Side-chain swaps in a nanobody modelled against mannose-1-phosphate guanylyltransferase

The target was mannose-1-phosphate guanylyltransferase (GDP) from Halobacteria, or possibly one domain of it: MTHVPITELLEELEATDAHHREALETESMTVEVGRYPSASAAPKNPHNEDELYYVLSGRGKLRVGDETHDIEGGDLVYVEPEMEHDFFAIEEEITVLIVFGSAVDPTSYGIRESAEHTSE

The starting binder was a nanobody (VHH): DVQLVESGGGLVQPGGSLRLSCAASGDTSGIYYMGWYRQAPGKQRELVATITTDGTTYYADSVKGRFTISRDNAKNTVYLQMNSLRPEDTAVYYCNAVALVNDRFGEEYWGQGTLVTVSS

Backbone model:
Amino acid sequence: MTHVPITELLEELEATDAHHREALETESMTVEVGRYPSASAAPKNPHNEDELYYVLSGRGKLRVGDETHDIEGGDLVYVEPEMEHDFFAIEEEITVLIVFGSAVDPTSYGIRESAEHTSE
Amino acid sequence: DVQLVESGGGLVQPGGSLRLSCAASGDTSGIYYMGWYRQAPGKQRELVATITTDGTTYYADSVKGRFTISRDNAKNTVYLQMNSLRPEDTAVYYCNAVALVNDRFGEEYWGQGTLVTVSS
């Protein structure tokens, strides 16, 4: 499946009072939607993936390492691997698109087409 | 569940000091995040200060240098030392805690509040 109606997933989360749901998963990334009610920062253990948050709506703060950012709808936040982070001081429920990914050599698909396909 | 009980509020003159305490009881094993909010009459509730289990703090600009948050993890108690109090610090101060449910989010708990009045 390559098309995911994010608005419908968010409505389902609200209707069931759930906090996150996977939207899609591939070999190199997982995409989720999440809700952070006015109630919480969810402390996160360090992880070994790259992580992006795209803020769909809401307002609050996000701490990444020793930096604190005011967050609102339309913001994009990158969290590098192993970096501690948490949402806190939620003023208006935050909803986010979350992408976890693996590092990819940025020249790979251009060079792969021209260079070769070496055996593993 | 977690219960929060604040104490230490009262009437104080401008330039004075107060120390607020908030003790957490119940299922406190998951508490990661404790803090203080305040709400003045006719205003929205605002963040004052937060502290994590590992001692990372955040202060609202309006209180930096005057207020100090601290935490006794063994007692599950958070303190707010308020120095150089001003009339604009008059508010009901609420204790807040976030207890982890899993790696992704926590549940939020609130105390009943303690009134701080700064007036000559």

The site on the target comprised strand residues, including His20, Glu32, Lys61, Arg63, Thr68, Asp86 and Phe88, and loop residues, including His19, Ala39 through Asn45, Asp66 and Glu84. All structures and binding effects were computed from modelled interfaces, and none was measured. Numbering is sequential along each chain and follows no antibody scheme. Residues belong to the binder unless marked as the target's. Each variant was built on and compared with the incumbent, the best design up to that point.

Tyr33Ile replaced a CDR1 tyrosine that rested against target Phe88. By the model's reckoning, this variant was a far weaker binder than the starting design. It could not be placed reliably on the target, so no new contacts explained the loss, although a short, branched side chain may have been a poor substitute for the ring.

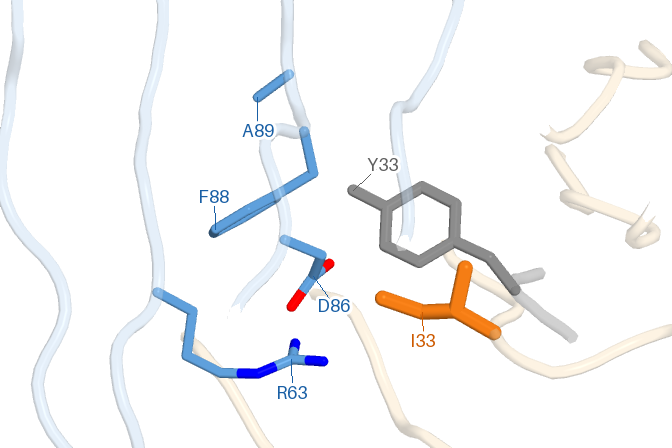
Tyr33Ile is shown near target Arg63, Asp86 and Phe88, with the old side chain gray, the new one orange and target residues blue. Each close-up shows one of several predicted models, with close polar atoms joined by dashes; a bond that most other predictions lack is treated as absent in the text.

Tyr32Asp/Tyr33Leu/Asp54Tyr replaced the tyrosines lying against target Pro43 and Phe88, respectively, and a CDR2 aspartate close to the like charge of target Glu84. With these swaps, predicted binding went down. Again no dependable pose emerged. Losing both CDR1 rings may have outweighed any relief of repulsion, but the effects could not be separated.

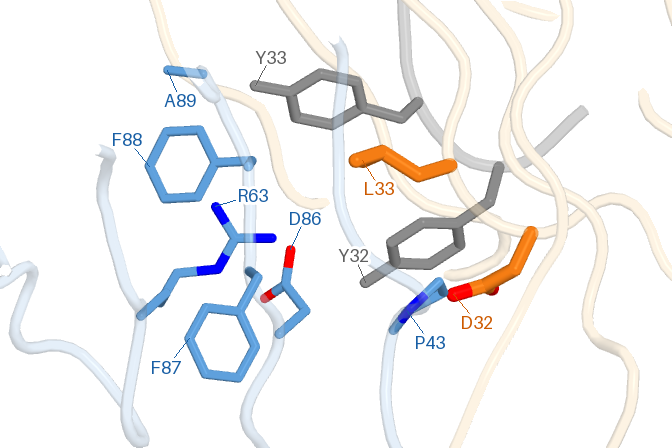
Tyr33Leu and Tyr32Asp are shown with target Pro43, Arg63, Asp86 and Phe88.

Arg104Trp removed a CDR3 arginine that formed a salt bridge with target Glu32 but also lay near the positive target Lys44. The nanobody ended up a stronger predicted binder and became the incumbent. The tryptophan lay against target His19, His20, Gly34, Tyr36 and Ile98, and the pose shifted, giving Tyr33 a hydrogen bond to target Asp86. A broad, neutral ring probably suited this partly aromatic patch better than a charge that met both attraction and repulsion.

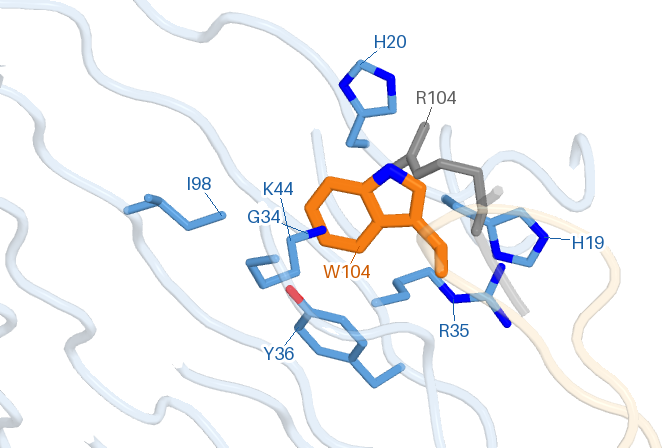
Arg104Trp is shown with target His19, His20, Tyr36, Lys44 and Ile98, with the old binder laid onto the new pose.

Tyr32Arg/Thr56Val changed the tyrosine against target Pro43 and a CDR2 threonine against target Arg63. The pair helped modelled binding and was carried forward. Arg32 kept the proline contact and added a hydrogen bond to target Asn45, while Val56 touched target Arg63 and Asp66. The pose moved again, bringing Tyr33 and Thr52 into contact with target Arg63. Arginine's ability to pack with its stem and bond with its tip may have contributed, although neither swap was tested alone.

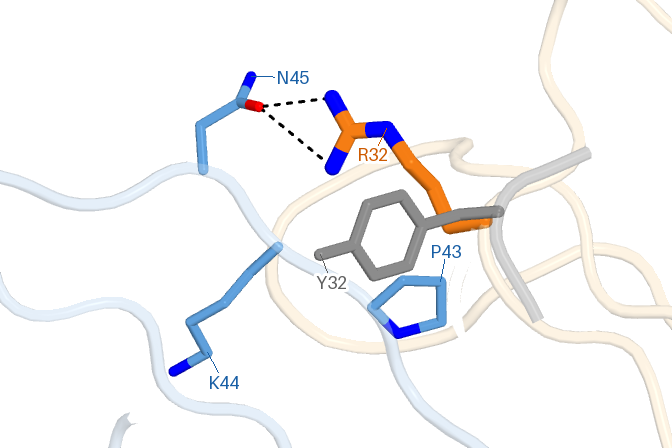
Tyr32Arg is shown with target Pro43, Lys44 and Asn45, with the old binder laid onto the new pose.

Gly30Asn/Thr52Phe/Glu108Gln altered a CDR1 glycine with no lasting contact, a CDR2 threonine against target Arg63, and a CDR3 glutamate that touched target Ala39 and hydrogen-bonded to target Ser40. Computed binding afterward was stronger, and all three swaps were kept. Asn30 still had no steady partner, Phe52 spanned target Arg63, Asp86 and Phe88, and Gln108 bonded to the backbone of target Ala39 and touched target Ala41. Arg32 gained salt bridges with target Glu84 and Asp86, and Tyr33 traded its hydrogen bonds for one to the backbone of target Phe87. Fuller packing on the strands and a neutral donor at the loop were both plausible causes.

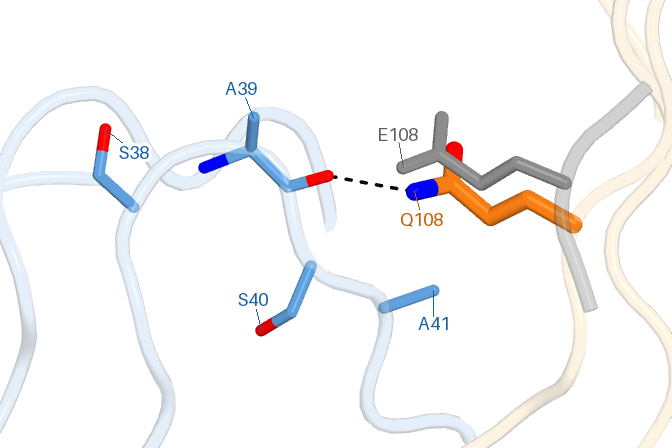
Glu108Gln is shown with target Ser38, Ala39, Ser40 and Ala41.

Ala99Asn/Phe105Met changed two CDR3 residues, an alanine that grazed target Pro43 and a phenylalanine against target His19. The model rated this variant about as good a binder as the incumbent, which stayed in place. Asn99 remained peripheral and Met105 kept the histidine contact, suggesting that this contact did not require a ring.

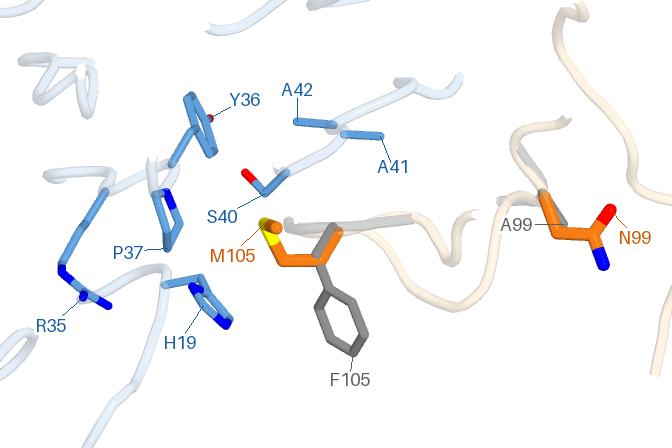
Phe105Met and Ala99Asn are shown with target His19, Tyr36, Pro37 and Ala41.

Gln108Ser shortened the residue that bonded to the backbone of target Ala39 and lay against target Ala41. Predicted binding fell, and the swap was dropped. Serine only brushed the two alanines, and elsewhere Val56 lost contact with target Arg63. Although serine can donate a hydrogen bond, it was probably too short to reach this loop.

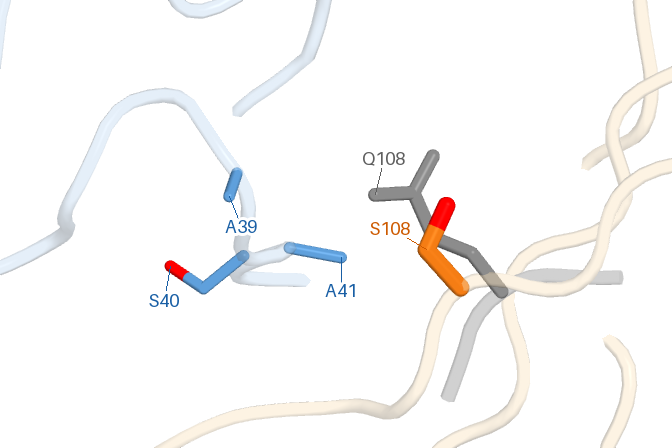
Gln108Ser is shown with target Ala39, Ser40 and Ala41.

Tyr33Lys/Tyr58Asp/Trp104Val replaced three aromatic residues. Tyr33 had contacted target Asp86, Phe87 and Phe88, Tyr58 had contacted target Lys61, Thr68 and Phe88, and Trp104 had by now settled against target His20 and Glu32. The binder came out far weaker in the prediction. Lys33 and Asp58 formed salt bridges with target Asp86 and Lys61, respectively, but Arg32 lost its own bridge to that aspartate, and Val104 touched only target His19. The new charge pairs apparently did not repay the lost ring surface.

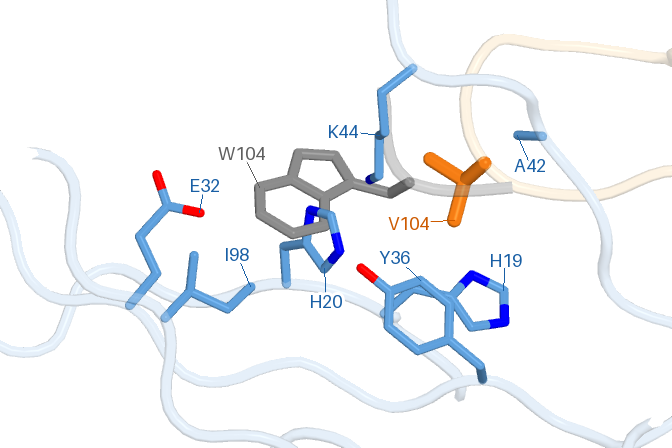
Trp104Val is shown with target His19, His20, Glu32 and Tyr36.

Thr50Val exchanged a hydroxyl for a methyl group on a CDR2 residue against target Phe88. It made no clear difference to modelled binding and was not adopted. Valine kept the contact, as its similar shape would suggest, so the hydroxyl seemed dispensable. Trp104 lost a hydrogen bond to target His20 without evident cost.

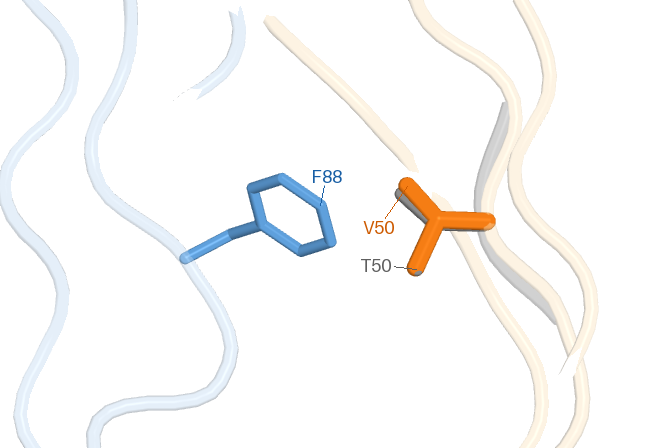
Thr50Val is shown with target Phe88.

Val56Thr/Asp103Gly/Gln108Glu changed the valine against target Arg63 and Asp66, a CDR3 aspartate hydrogen-bonded to target Lys44 and Asn45, and the glutamine at target Ala39 and Ala41. Expected binding was much weaker. Thr56 kept only target Asp66, Gly103 and Glu108 scarcely reached the loop, and Gly106 lost its backbone bond to target Ala41. Since glycine has no side chain and charged glutamate cannot donate glutamine's hydrogen bond, a looser hold on the loop was a likely explanation.

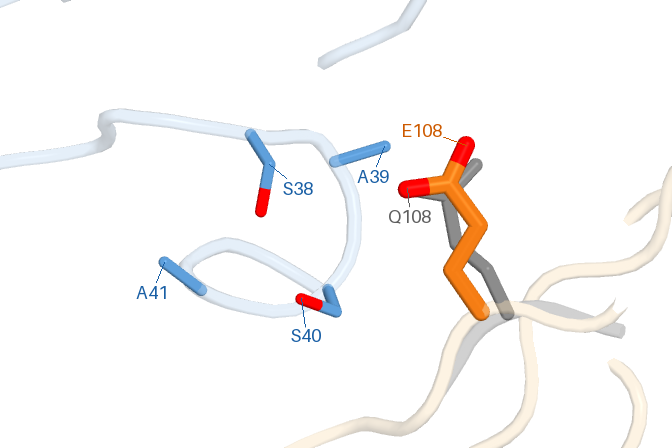
Gln108Glu is shown with target Ser38, Ala39, Ser40 and Ala41.

Tyr33Ser/Phe52Tyr/Trp104Gln altered both rings that shared target Asp86 and Phe88, along with the tryptophan at target His20 and Glu32. By the model's estimate, the variant was a weaker binder than the incumbent. Ser33 made no lasting contact, and neither Tyr52 nor Thr50 remained against target Phe88, while Gln104 engaged target His20 and Lys44. Uncovering target Phe88 may have mattered, though the loss of tryptophan could also have contributed.

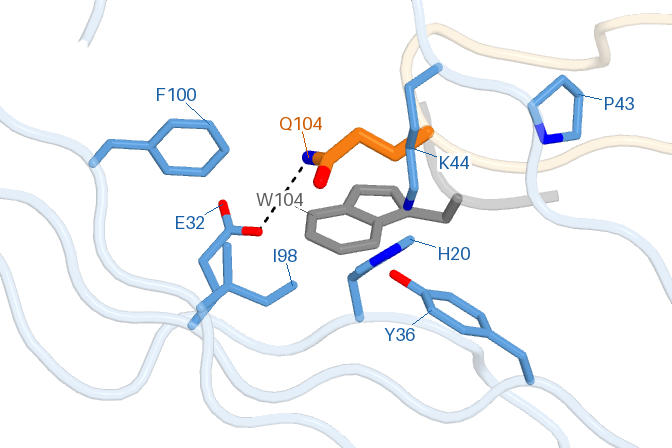
Trp104Gln is shown with target His20, Glu32, Tyr36 and Lys44.

Phe52Lys/Tyr58Asp put charges in place of two CDR2 rings that together covered target Lys61, Arg63, Thr68, Asp86 and Phe88. Predicted binding dropped sharply. With no trustworthy pose, the new contacts were unknown. Charged groups would presumably be costly to bury against target Phe88, and Lys52 might also have been repelled by target Arg63.

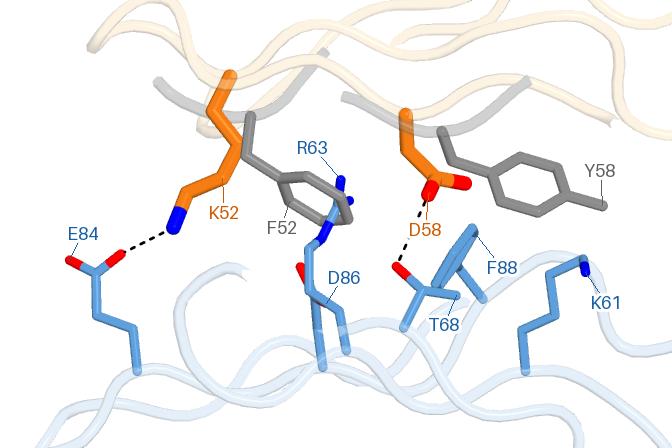
Tyr58Asp and Phe52Lys are shown with target Lys61, Arg63, Thr68, Asp86 and Phe88.

Tyr33Arg/Asp54Glu/Gly106Pro changed the tyrosine at target Asp86 and Phe88, an aspartate now salt-bridged to target Arg63, and the CDR3 glycine bonded backbone to backbone with target Ala41. The result was a far weaker binder in the model. Arg33 kept the tyrosine's partners and formed a salt bridge with target Asp86, while Arg32 lost its own. Glu54 retained its bridge but approached the negative target Glu84. Pro106 touched target Ala41 and Pro43 without the backbone bond, perhaps because proline lacks an amide hydrogen. Any of these changes could have been responsible.

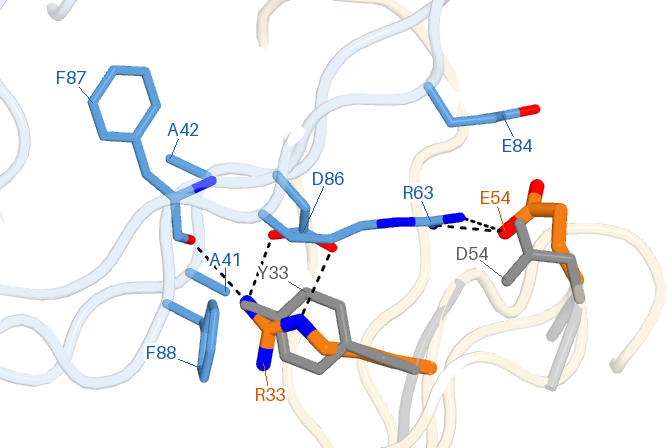
Tyr33Arg and Asp54Glu are shown with target Arg63, Glu84, Asp86 and Phe88.

Gly106Arg changed only the glycine paired with the backbone of target Ala41. It hurt predicted binding badly. The arginine contacted target Ser40, Ala42 and Pro43 and formed a salt bridge with target Asp86, but the original backbone bond disappeared, and Arg32, Tyr33 and Val98 each lost a packing contact. Despite its new interactions, the large side chain probably disrupted a close fit that glycine had allowed.

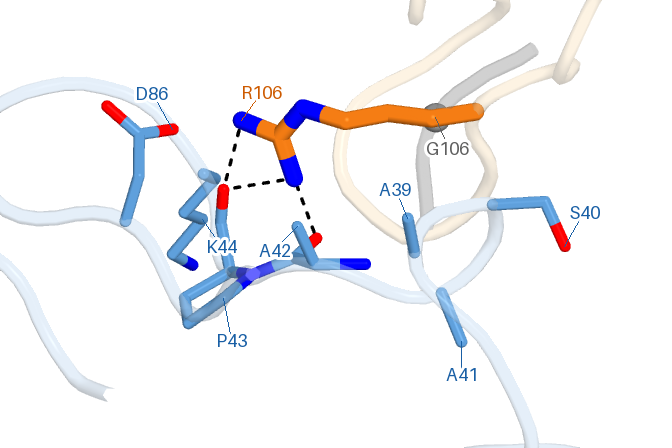
Gly106Arg is shown with target Ser40, Ala41, Ala42, Pro43 and Asp86.

Tyr33Met/Thr50Ser changed two residues against target Phe88, of which the tyrosine also touched target Asp86 and bonded to the backbone of target Phe87. Computed binding was about the same, and the incumbent stood. Met33 lay against target Pro43, Asp86 and Phe88 without that bond, while Ser50 barely reached the phenylalanine. A long, flexible, uncharged side chain thus seemed able to stand in for tyrosine, as isoleucine had not in the starting design.

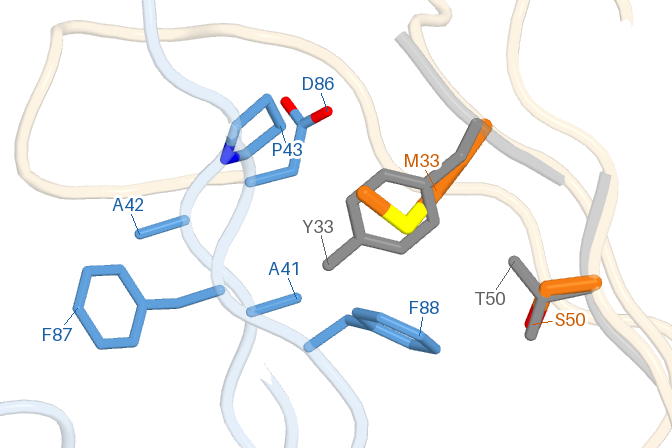
Tyr33Met and Thr50Ser are shown with target Pro43, Asp86, Phe87 and Phe88.

Val98Ala trimmed a CDR3 residue lying against target Ala41 and Pro43. The model judged this variant about equal to the incumbent, and it was not kept. Ala98 only grazed target Ala41, but Tyr33 gained contact with target Pro43 and Gln108 with target Ser40, which may have compensated.

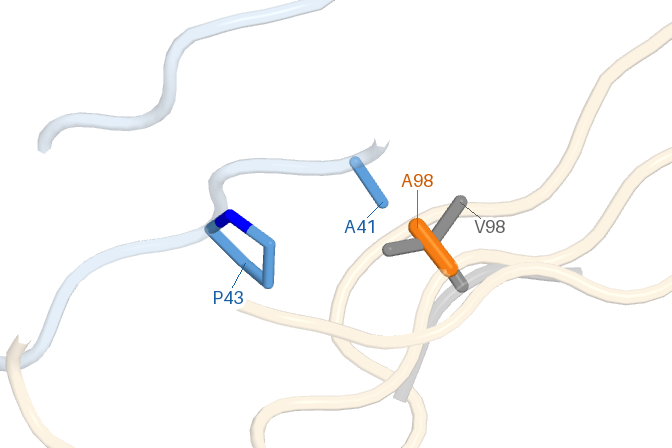
Val98Ala is shown with target Ala41 and Pro43.

Thr57Phe enlarged a CDR2 residue in marginal contact with target Thr68. Predicted binding stayed roughly level, and threonine was retained. The ring made no more contact than before, probably because this side chain pointed away from the interface.

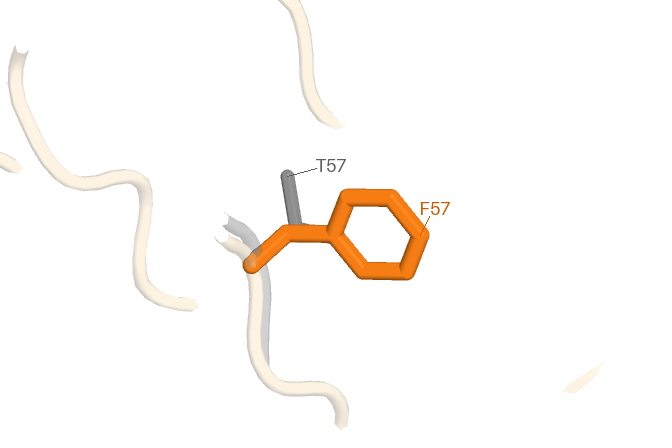
Thr57Phe is shown with no target residue close enough to be drawn.

Val56Ile added one carbon to the side chain against target Arg63 and Asp66. The variant ended up binding much like the incumbent in the model and was set aside. Isoleucine met the same partners, suggesting room for the extra bulk but little use for it.

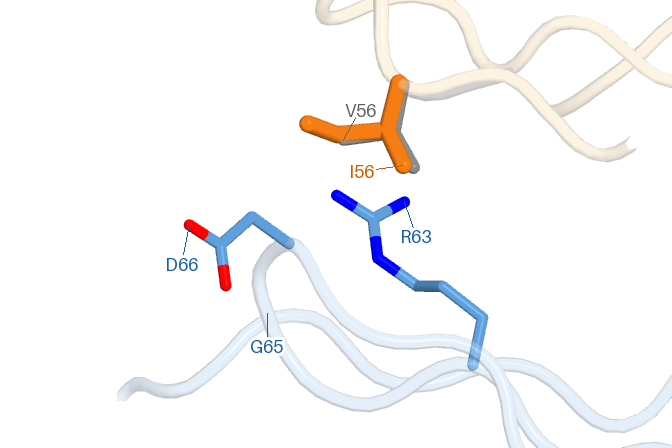
Val56Ile is shown with target Arg63, Gly65 and Asp66.

Arg32Lys/Leu100Gln changed two residues against target Pro43, with the arginine also bonding to target Lys44, Asn45, Glu84 and Asp86. The pair left expected binding essentially unchanged and was not adopted. Lys32 kept target Pro43, Lys44 and Asp86, while Gln100 stayed against the proline and bonded to its backbone. Either a long cation was sufficient at position 32, or the new bond offset those lost.

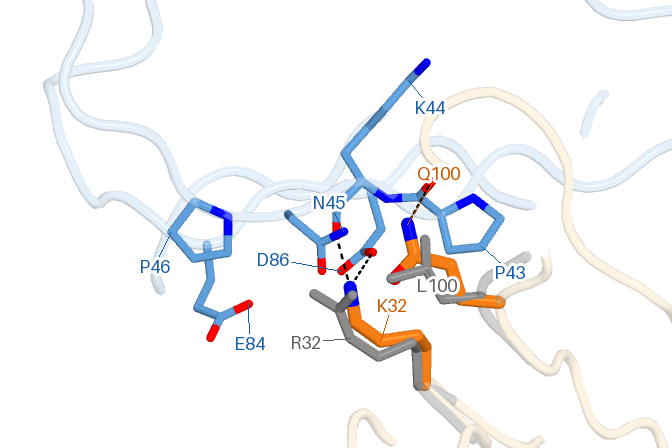
Arg32Lys and Leu100Gln are shown with target Pro43, Lys44, Asn45, Glu84 and Asp86.

The best design overall carried Gly30Asn/Tyr32Arg/Thr52Phe/Thr56Val/Arg104Trp/Glu108Gln. It was predicted to bind far better than the starting design, with a confidently modelled interface.

Its sequence was: DVQLVESGGGLVQPGGSLRLSCAASGDTSNIRYMGWYRQAPGKQRELVATIFTDGVTYYADSVKGRFTISRDNAKNTVYLQMNSLRPEDTAVYYCNAVALVNDWFGEQYWGQGTLVTVSS

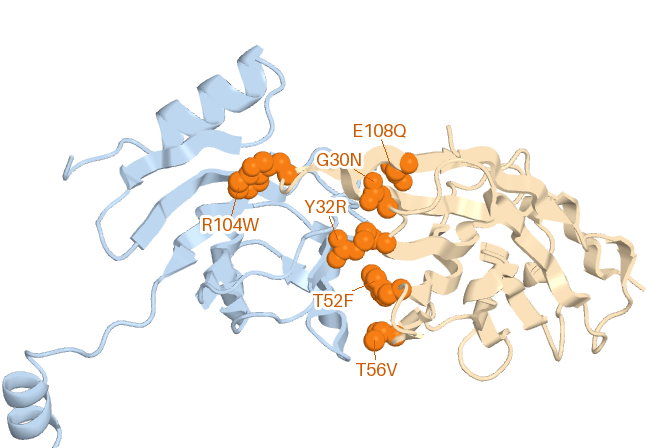
The final complex is shown with the target pale blue, the binder pale orange and the side chains that differ from the start as orange spheres.

Taken together, the predictions favored large, uncharged side chains on two patches. One was around target His20, where tryptophan at position 104 was the only swap shown to help by itself. The other centred on target Phe88 and was covered by Tyr33, Phe52 and Tyr58, with methionine an apparent alternative at position 33. Along the target loop from Ala39 to Asn45, they favored glycine at position 106 and a donor with glutamine's reach at position 108. Combined swaps gave less direct support to Asp103 on that loop, and to a long positive side chain at position 32 facing target Glu84 and Asp86.

The predictions disfavored isoleucine at position 33, bulk at position 106 and serine at position 108. Variants that put charges in place of the rings around target Phe88 also fared poorly, even when new salt bridges formed. The swaps tried at positions 50, 57, 98, 99, 100 and 105, and isoleucine for valine at position 56, left predicted binding about the same, making these the likeliest places to tolerate change.